The binding site on this DUF4174 domain-containing protein from Rhizobium poses a mixed chemical problem. An exposed strand offers backbone hydrogen bonds, nonpolar side chains spread from that strand onto a neighboring helix, and charged loops border both. A binder has to cover the nonpolar surface while leaving the polar groups with partners or access to water.

Target sequence: MYFASKWIMATMTVLGTATMAHSTADQLSQFRWNHRILVIFSDRSDDANYVQQMGALKGTQESVAERDMLIISVVADLAAIIDKPQLKLDAYSLRKRFGAEGRGFRAVLIGKDGGAKLSSNRPITPAELFSTIDAMPMRQSEMR

The starting design is a 64-residue minibinder: MSLLERFRPPGEERVRLDREVEDGRRLVRLEVDLPNNRSITVHADARREREVIELGYYLAYVFP

Modelled complex:
Amino acid sequence: MYFASKWIMATMTVLGTATMAHSTADQLSQFRWNHRILVIFSDRSDDANYVQQMGALKGTQESVAERDMLIISVVADLAAIIDKPQLKLDAYSLRKRFGAEGRGFRAVLIGKDGGAKLSSNRPITPAELFSTIDAMPMRQSEMR
Amino acid sequence: MSLLERFRPPGEERVRLDREVEDGRRLVRLEVDLPNNRSITVHADARREREVIELGYYLAYVFP
């Protein structure tokens, strides 16, 4: 009846004002235990790796939603989020948090615990993305 | 080659562009409505407005 992730989500949203230093961290922490996040960094929207990554994700919306995954795209200083109307995201803070300042293409998969599970300077195929998520114990519990 | 050349842009009724000033910074936010109460939000400095629109339309094509 319940997804295990929904219960974990409710119990893990504890606010400590002393530990919330930056607005970008606050925005991502709201997703902890609720969502996995794929963050895609590029310098330009016509970057070959970026185009390849987005082309691979085209048509995967149902598989992405089934895994509670959000997609964030950071192109230069543009920040975009798919399927979640949100307050603005700060591209600079995201790049700093994930070590993507001034770098080319990078894709990072963030687990529900907020930890990086994959990081690549080349596109991550949907097969690798989903198989990595499906191997996680939390995902296996969700599929029961 | 422009990524947008092969995409049908969303209709104007599905697109909202908001221009704001926050802490002395001019910002732009684009929202593109998708089916089933989904959306795409793109945010940047107002100097990037054209790029924000282009990225939003492209992402609406990728995630219809």

Every complex described here is computed, and every outcome is a prediction drawn from those models, not a measurement.

At the start, the binder's third strand pairs with the target backbone at A79, I81 and D83. Its second helix lies across target Y50, M54, K58, V75 and L78, and binder R38 and R48 form salt bridges with target D83 and D77, respectively. Each variant is made from, and compared with, the best design so far, called the incumbent. All changes are in the binder.

## Variant 1: position 61

Changing Y to F at position 61 has a neutral predicted effect, and the incumbent stays. Either ring on the second helix rests against target K58, and the hydrogen bond to that lysine comes from the binder backbone. The tyrosine hydroxyl therefore appears dispensable.

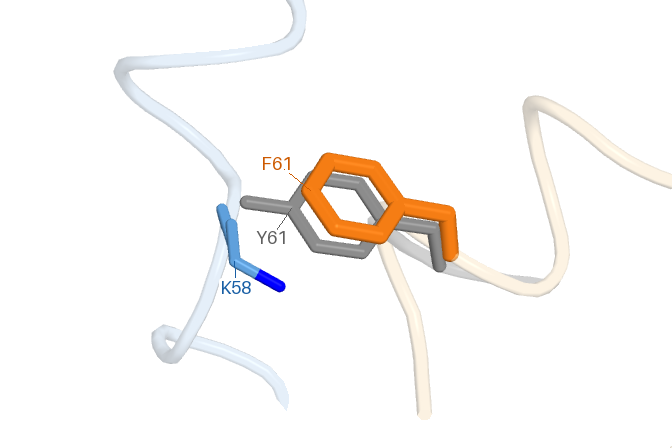
Y to F at position 61 beside target K58, with the old side chain in gray, the new one in orange and target residues in blue. Dashes in these pictures mark polar contacts in a single prediction; the text counts only contacts that most of the models share.

## Variant 2: position 45

The predicted effect of D to P at position 45 is strongly positive, and this variant becomes the incumbent. The aspartate on the third strand only grazes target D77, whereas proline sits against it, and binder R47 gains a salt bridge to D77. Removing a negative charge beside the target carboxylate probably relieves repulsion, and proline may also steady the backbone leading into the arginine-bearing loop.

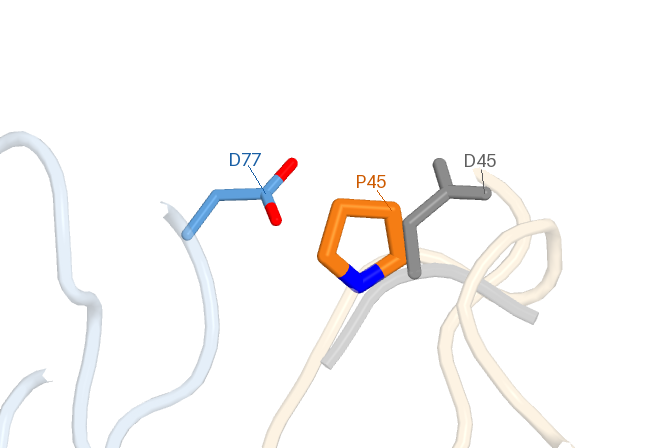
D to P at position 45, shown with target D77.

## Variant 3: position 40

With I to F at position 40, the predicted effect is strongly negative, and the change is dropped. The ring presses on target I82, which isoleucine only brushes, and new contacts form with target P85. However, binder T41 loses its backbone hydrogen bond to target I81, and binder V42 leaves target A80. The bulkier side chain seems to disturb the pairing of the strands.

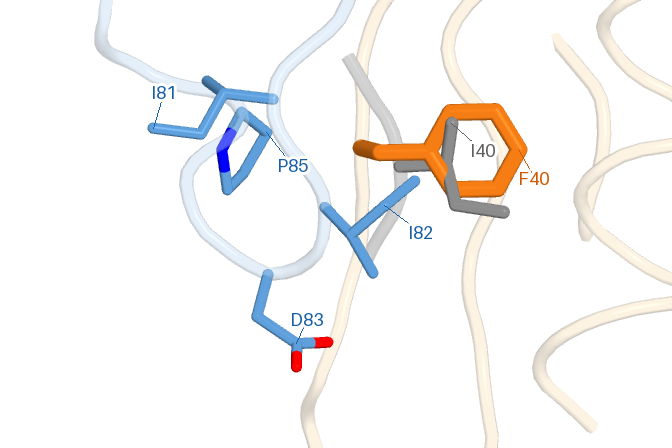
I to F at position 40, with target I81, I82, D83 and P85.

## Variant 4: position 4

L to F at position 4 leaves the prediction essentially unchanged and is not kept. Neither side chain on the first helix makes a lasting contact with the target, so the larger ring has no evident surface to cover.

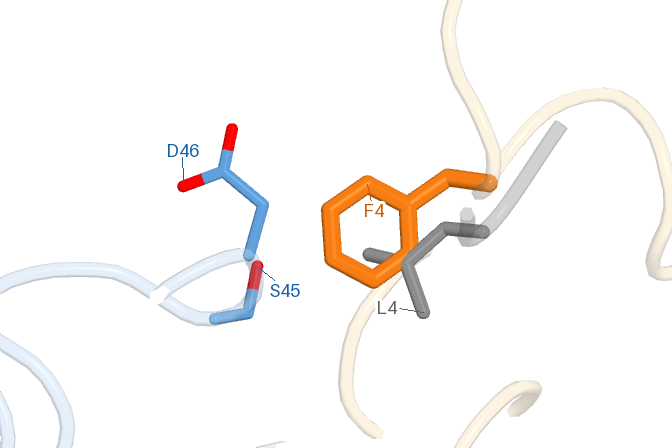
L to F at position 4, with target S45 and D46.

## Variant 5: positions 38 and 58

Together, R to H at position 38 and Y to V at position 58 have a strongly negative predicted effect, and both are discarded. In the incumbent, binder R38 pairs with target D83, while binder Y58 covers target Y50 and M54. The variant cannot be placed reliably on the target, so its contacts are unknown. A shorter, mostly uncharged histidine and a much smaller valine could each be responsible.

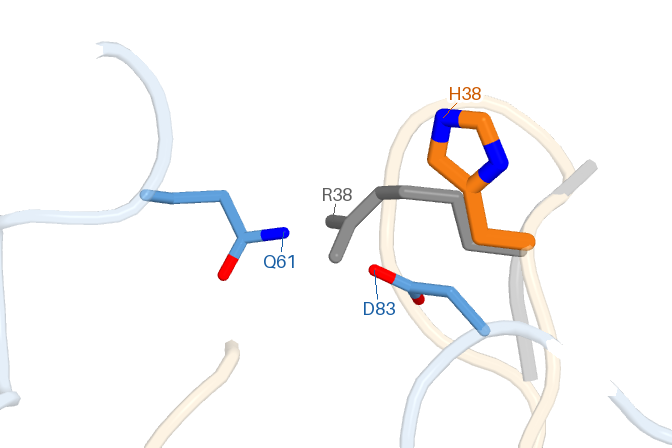
R to H at position 38, with the variant laid onto the earlier design's pose beside target Q61 and D83.

## Variant 6: positions 22 and 44

The predicted effect is strongly negative for E to M at position 22 combined with A to I at position 44, so the incumbent stands. Beforehand, E22 on the binder's first strand skims target K88, and A44 on its third strand meets target L78. No dependable pose emerges for the variant. Crowding by isoleucine and loss of attraction to the lysine are both plausible, but cannot be separated.

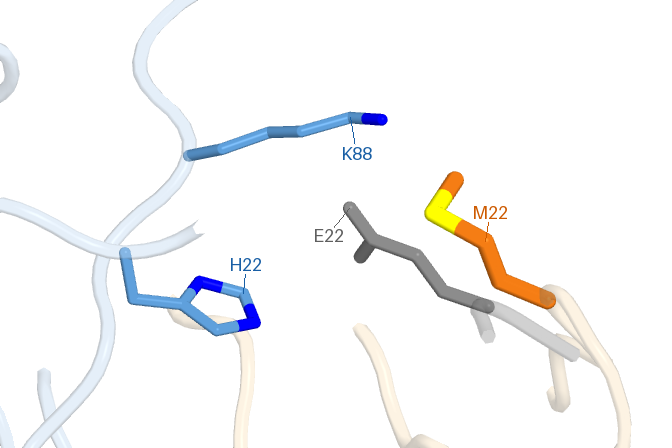
E to M at position 22, with the variant superimposed on the earlier design's pose near target H22 and K88.

## Variant 7: position 58

Y to L at position 58 has a negative predicted effect and is set aside. On the second helix, tyrosine reaches target Y50 and M54, while leucine retains only Y50. Binder F63 also loses contact with M54. The broad aromatic ring apparently helps enclose this methionine in a way that leucine does not.

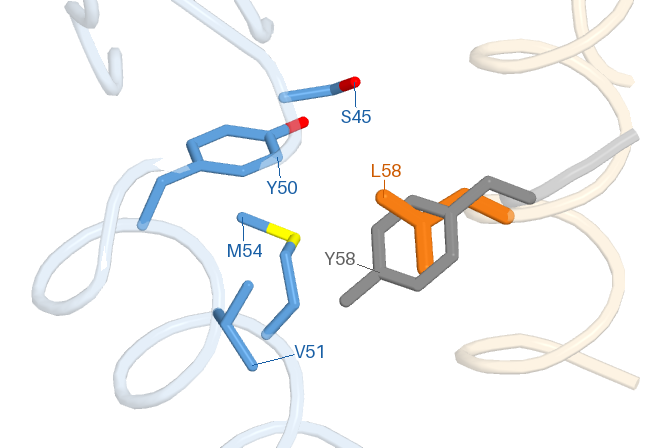
Y to L at position 58, with target S45, Y50, V51 and M54.

## Variant 8: positions 44 and 61

For A to G at position 44 with Y to W at position 61, the predicted effect is positive, and both changes enter the incumbent. Glycine gives up alanine's contact with target L78 and only grazes D77, while binder E51 also leaves L78. Tryptophan keeps the backbone hydrogen bond and contact with target K58. Its larger ring may cover the lysine better, or glycine may ease the strand's fit, but the contacts do not explain the gain or assign it to either change.

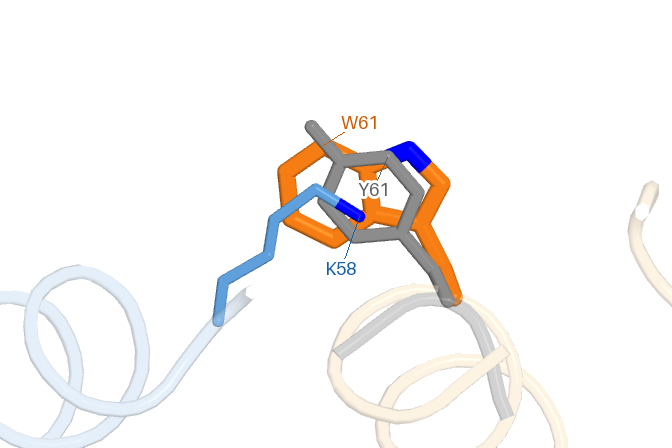
Y to W at position 61 beside target K58, with the old binder laid onto the new pose.

## Variant 9: position 55

Changing L to V at position 55 gives a negative predicted effect, so leucine stays. From the second helix, leucine lies against target V75 and L78. Valine makes only glancing contact with target S45, Y50 and L78, and seems too short to fill the space. A new contact between binder L3 and target S45 does not make up the difference.

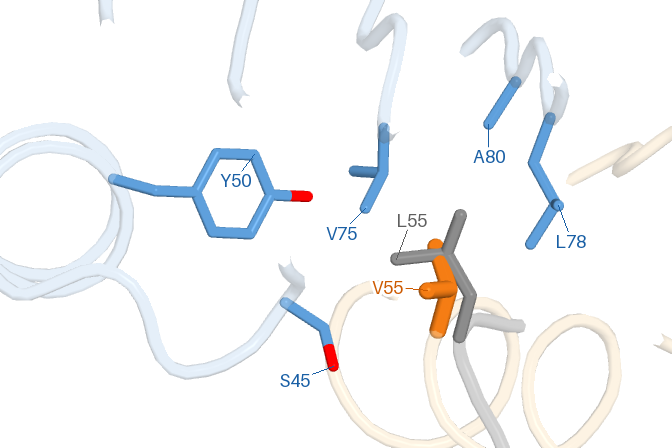
L to V at position 55, with target S45, Y50, V75, L78 and A80.

## Variant 10: positions 41 and 48

T to K at position 41 and R to Q at position 48 have a negative predicted effect as a pair, and neither is kept. Lysine preserves the strand's backbone bond to target I81, trades a hydrogen bond to Q86 for one to P85, and lies along K84 and P85. Glutamine in the binder loop still touches target L78 but loses the salt bridge to D77. That loss is a plausible cost, as is placing a positive charge beside target K84.

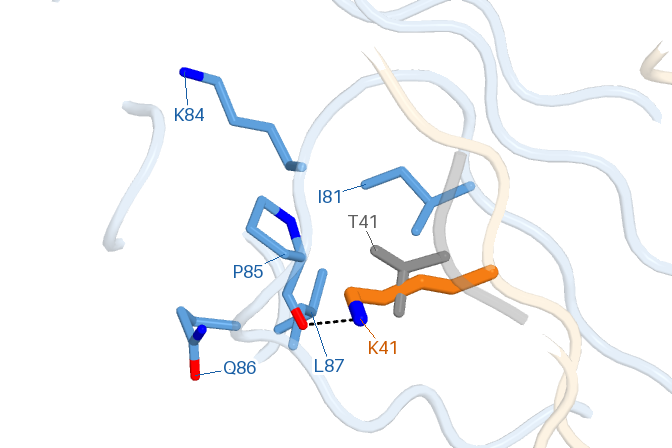
T to K at position 41, with target I81, K84, P85, Q86 and L87.

## Variant 11: position 43

The predicted effect of H to N at position 43 is neutral, and histidine is retained. Both residues pair with the backbone of target A79, hydrogen-bond to the backbone of L87 and contact K88. A smaller polar side chain appears able to do the same work on this strand.

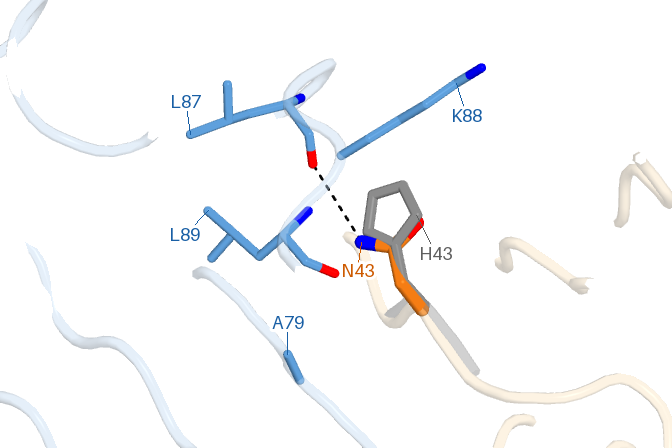
H to N at position 43, with target A79, L87, K88 and L89.

## Variant 12: positions 16 and 45

Combining R to S at position 16 with P to N at position 45 produces a negative predicted effect, leaving the incumbent in place. Position 16, on the first strand, has no persistent target contact in either form. Asparagine at 45 only brushes target D77, much as the original aspartate does. This suggests that proline offers more than charge removal, although an indirect cost from position 16 remains possible.

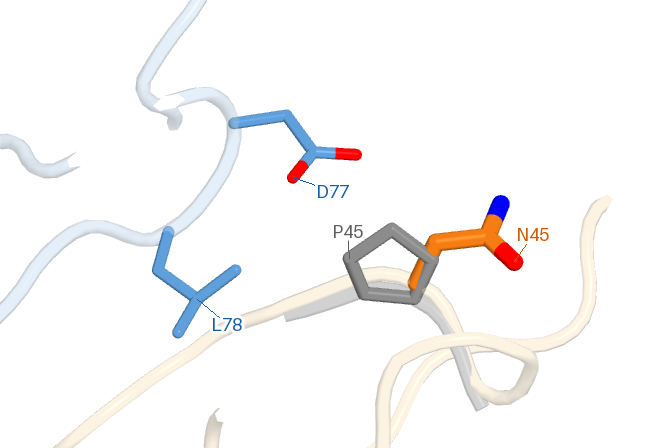
P to N at position 45, with target D77 and L78.

## Variant 13: positions 12 and 18

E to V at position 12 and D to V at position 18 together have a positive predicted effect, and both are carried forward. These positions, in a loop and the first strand, have no stable target contact before or after. Elsewhere, binder S39 gains a hydrogen bond to target D83, and binder L59 loses contact with target M54. The benefit is presumably indirect, perhaps through reduced negative charge or valine's preference for strands.

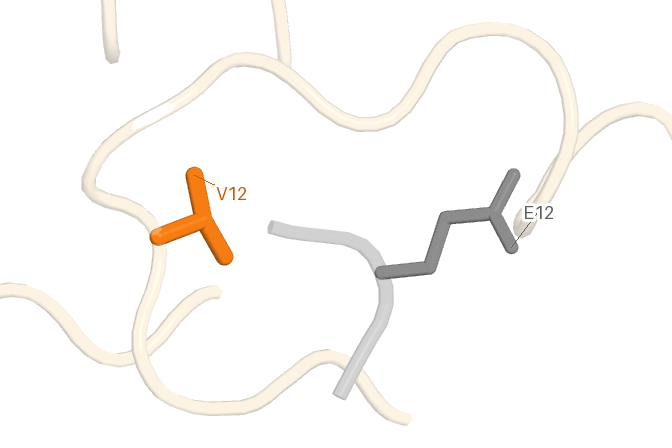
E to V at position 12, with the old binder laid onto the new pose and no target residue near enough to draw.

## Variant 14: positions 39 and 62

The prediction hardly moves with S to K at position 39 and V to Y at position 62, and neither is adopted. Lysine keeps the strand pairing with target D83 but loses the additional hydrogen bond to it. Tyrosine on the second helix adds target G55 to valine's contacts with M54 and K58. Binder E22 and R29 gain contacts with target K88 and L87, respectively, while binder H43 and W61 lose hydrogen bonds and Y58 leaves target M54. The gains and losses may simply cancel.

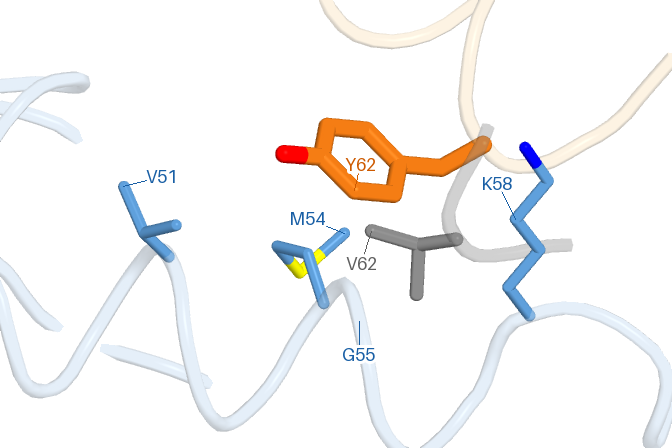
V to Y at position 62, with target V51, M54, G55 and K58.

## Variant 15: position 40

I to V at position 40 is neutral in its predicted effect, so isoleucine remains. Both side chains rest on target I82. Set beside the phenylalanine result, this suggests that the strand accommodates a compact, branched residue more readily than a large ring.

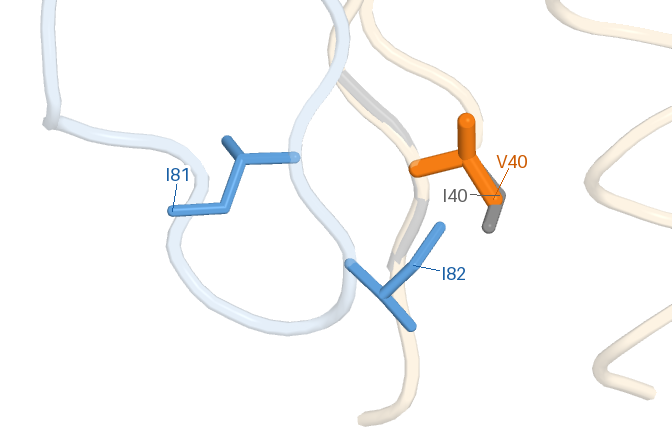
I to V at position 40 near target I81 and I82, with the old binder superimposed on the new pose.

## Variant 16: positions 34 and 41

For L to F at position 34 with T to V at position 41, the predicted effect is negative, and the pair is dropped. Position 34, on the second strand, makes no sustained target contact either way. Valine keeps the backbone bond to target I81 and adds contact with P85, but binder S39 loses its additional hydrogen bond to target D83. The cost could come from removing threonine's hydroxyl or from fitting a larger ring into the binder's fold.

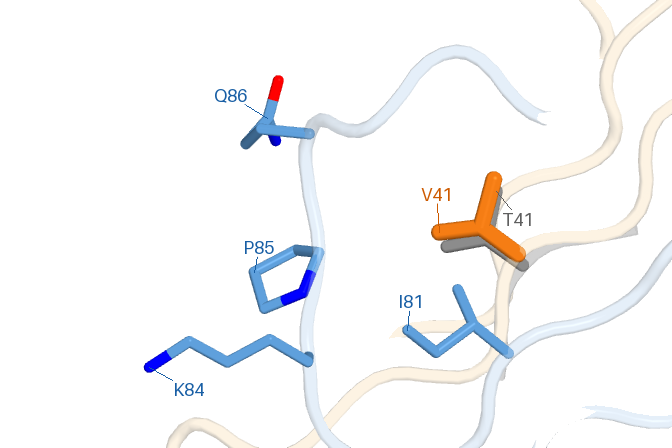
T to V at position 41, with target I81, K84, P85 and Q86.

## Variant 17: position 52

Changing V to S at position 52 has no appreciable predicted effect, and the incumbent is unchanged. Valine on the second helix sits against target L78, which serine scarcely reaches. This contact appears to be secondary, perhaps because binder R48 and L55 also cover that leucine.

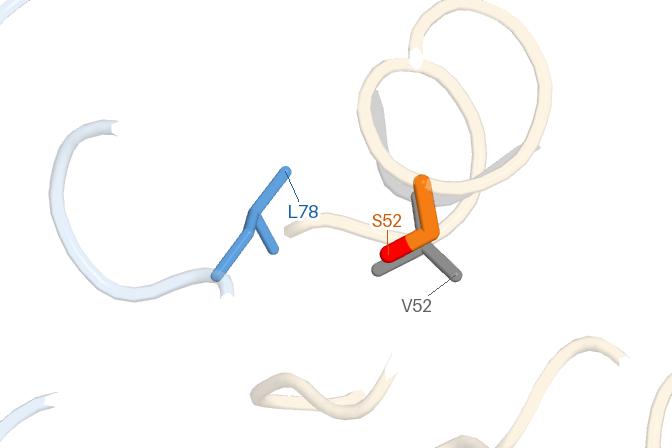
V to S at position 52, shown with target L78.

## Variant 18: position 38

The predicted effect of R to Y at position 38 is negative, and arginine is kept. Tyrosine spreads from the third strand across target Q61, I82 and D83, but cannot form arginine's salt bridge to D83. Binder S39 also loses its additional hydrogen bond to that aspartate. Charge pairing seems to matter more here than broader contact.

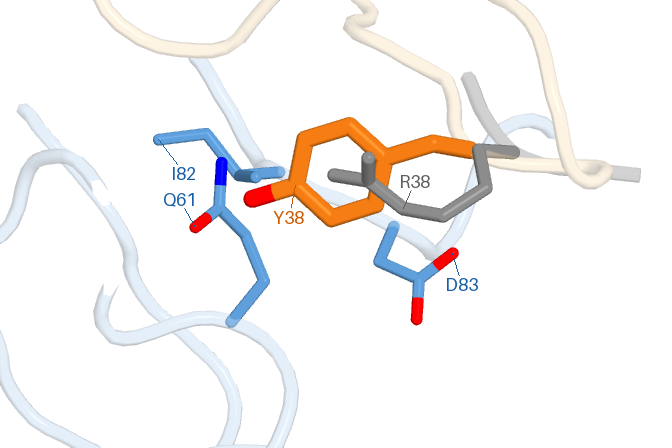
R to Y at position 38, with target Q61, I82 and D83.

## The best design and the target's preferences

Variant 13 is the best design overall, with this sequence: MSLLERFRPPGVERVRLVREVEDGRRLVRLEVDLPNNRSITVHGPARREREVIELGYYLAWVFP

It carries E to V at position 12, D to V at position 18, A to G at position 44, D to P at position 45 and Y to W at position 61. Their combined predicted effect relative to the start is strongly positive, and the interface is modeled with confidence.

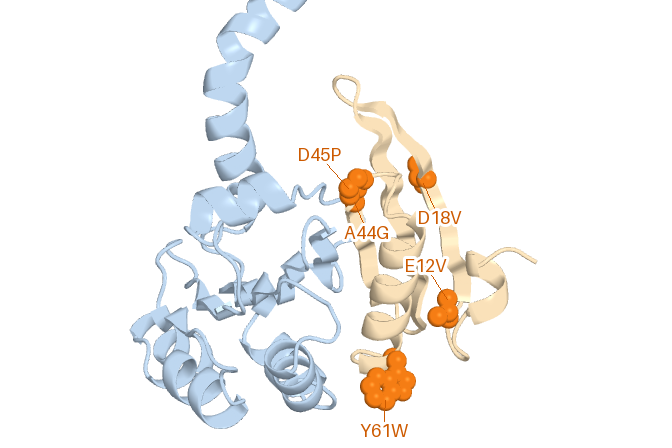
The whole final complex, with the target in pale blue, the binder in pale orange and the side chains that differ from the start as orange spheres.

The predictions favor a binder whose positions 39, 41 and 43 pair with the target backbone at D83, I81 and A79. Along this strand they favor isoleucine or valine at 40, accept histidine or asparagine at 43, and lean toward threonine at 41, although that position is only changed alongside others. At the strand's ends, the preferred pattern is binder R38 facing target D83, and binder P45, R47 and R48 around target D77. Proline at 45 is the clearest individual gain.

On the nonpolar surface, the models favor leucine's reach at binder position 55, against target V75 and L78, and tyrosine's ring at 58, against target M54. Binder V62 and F63 extend this cover, though F63 is never varied, and an aromatic residue at 61 lies along target K58. Binder G44 with W61, and V12 with V18, are supported only as pairs, while positions 4 and 52 tolerate the changes tried. The predictions argue against a bulky ring at 40, an acidic residue at 45, smaller side chains at 55 or 58, and giving up the positive charge at 38.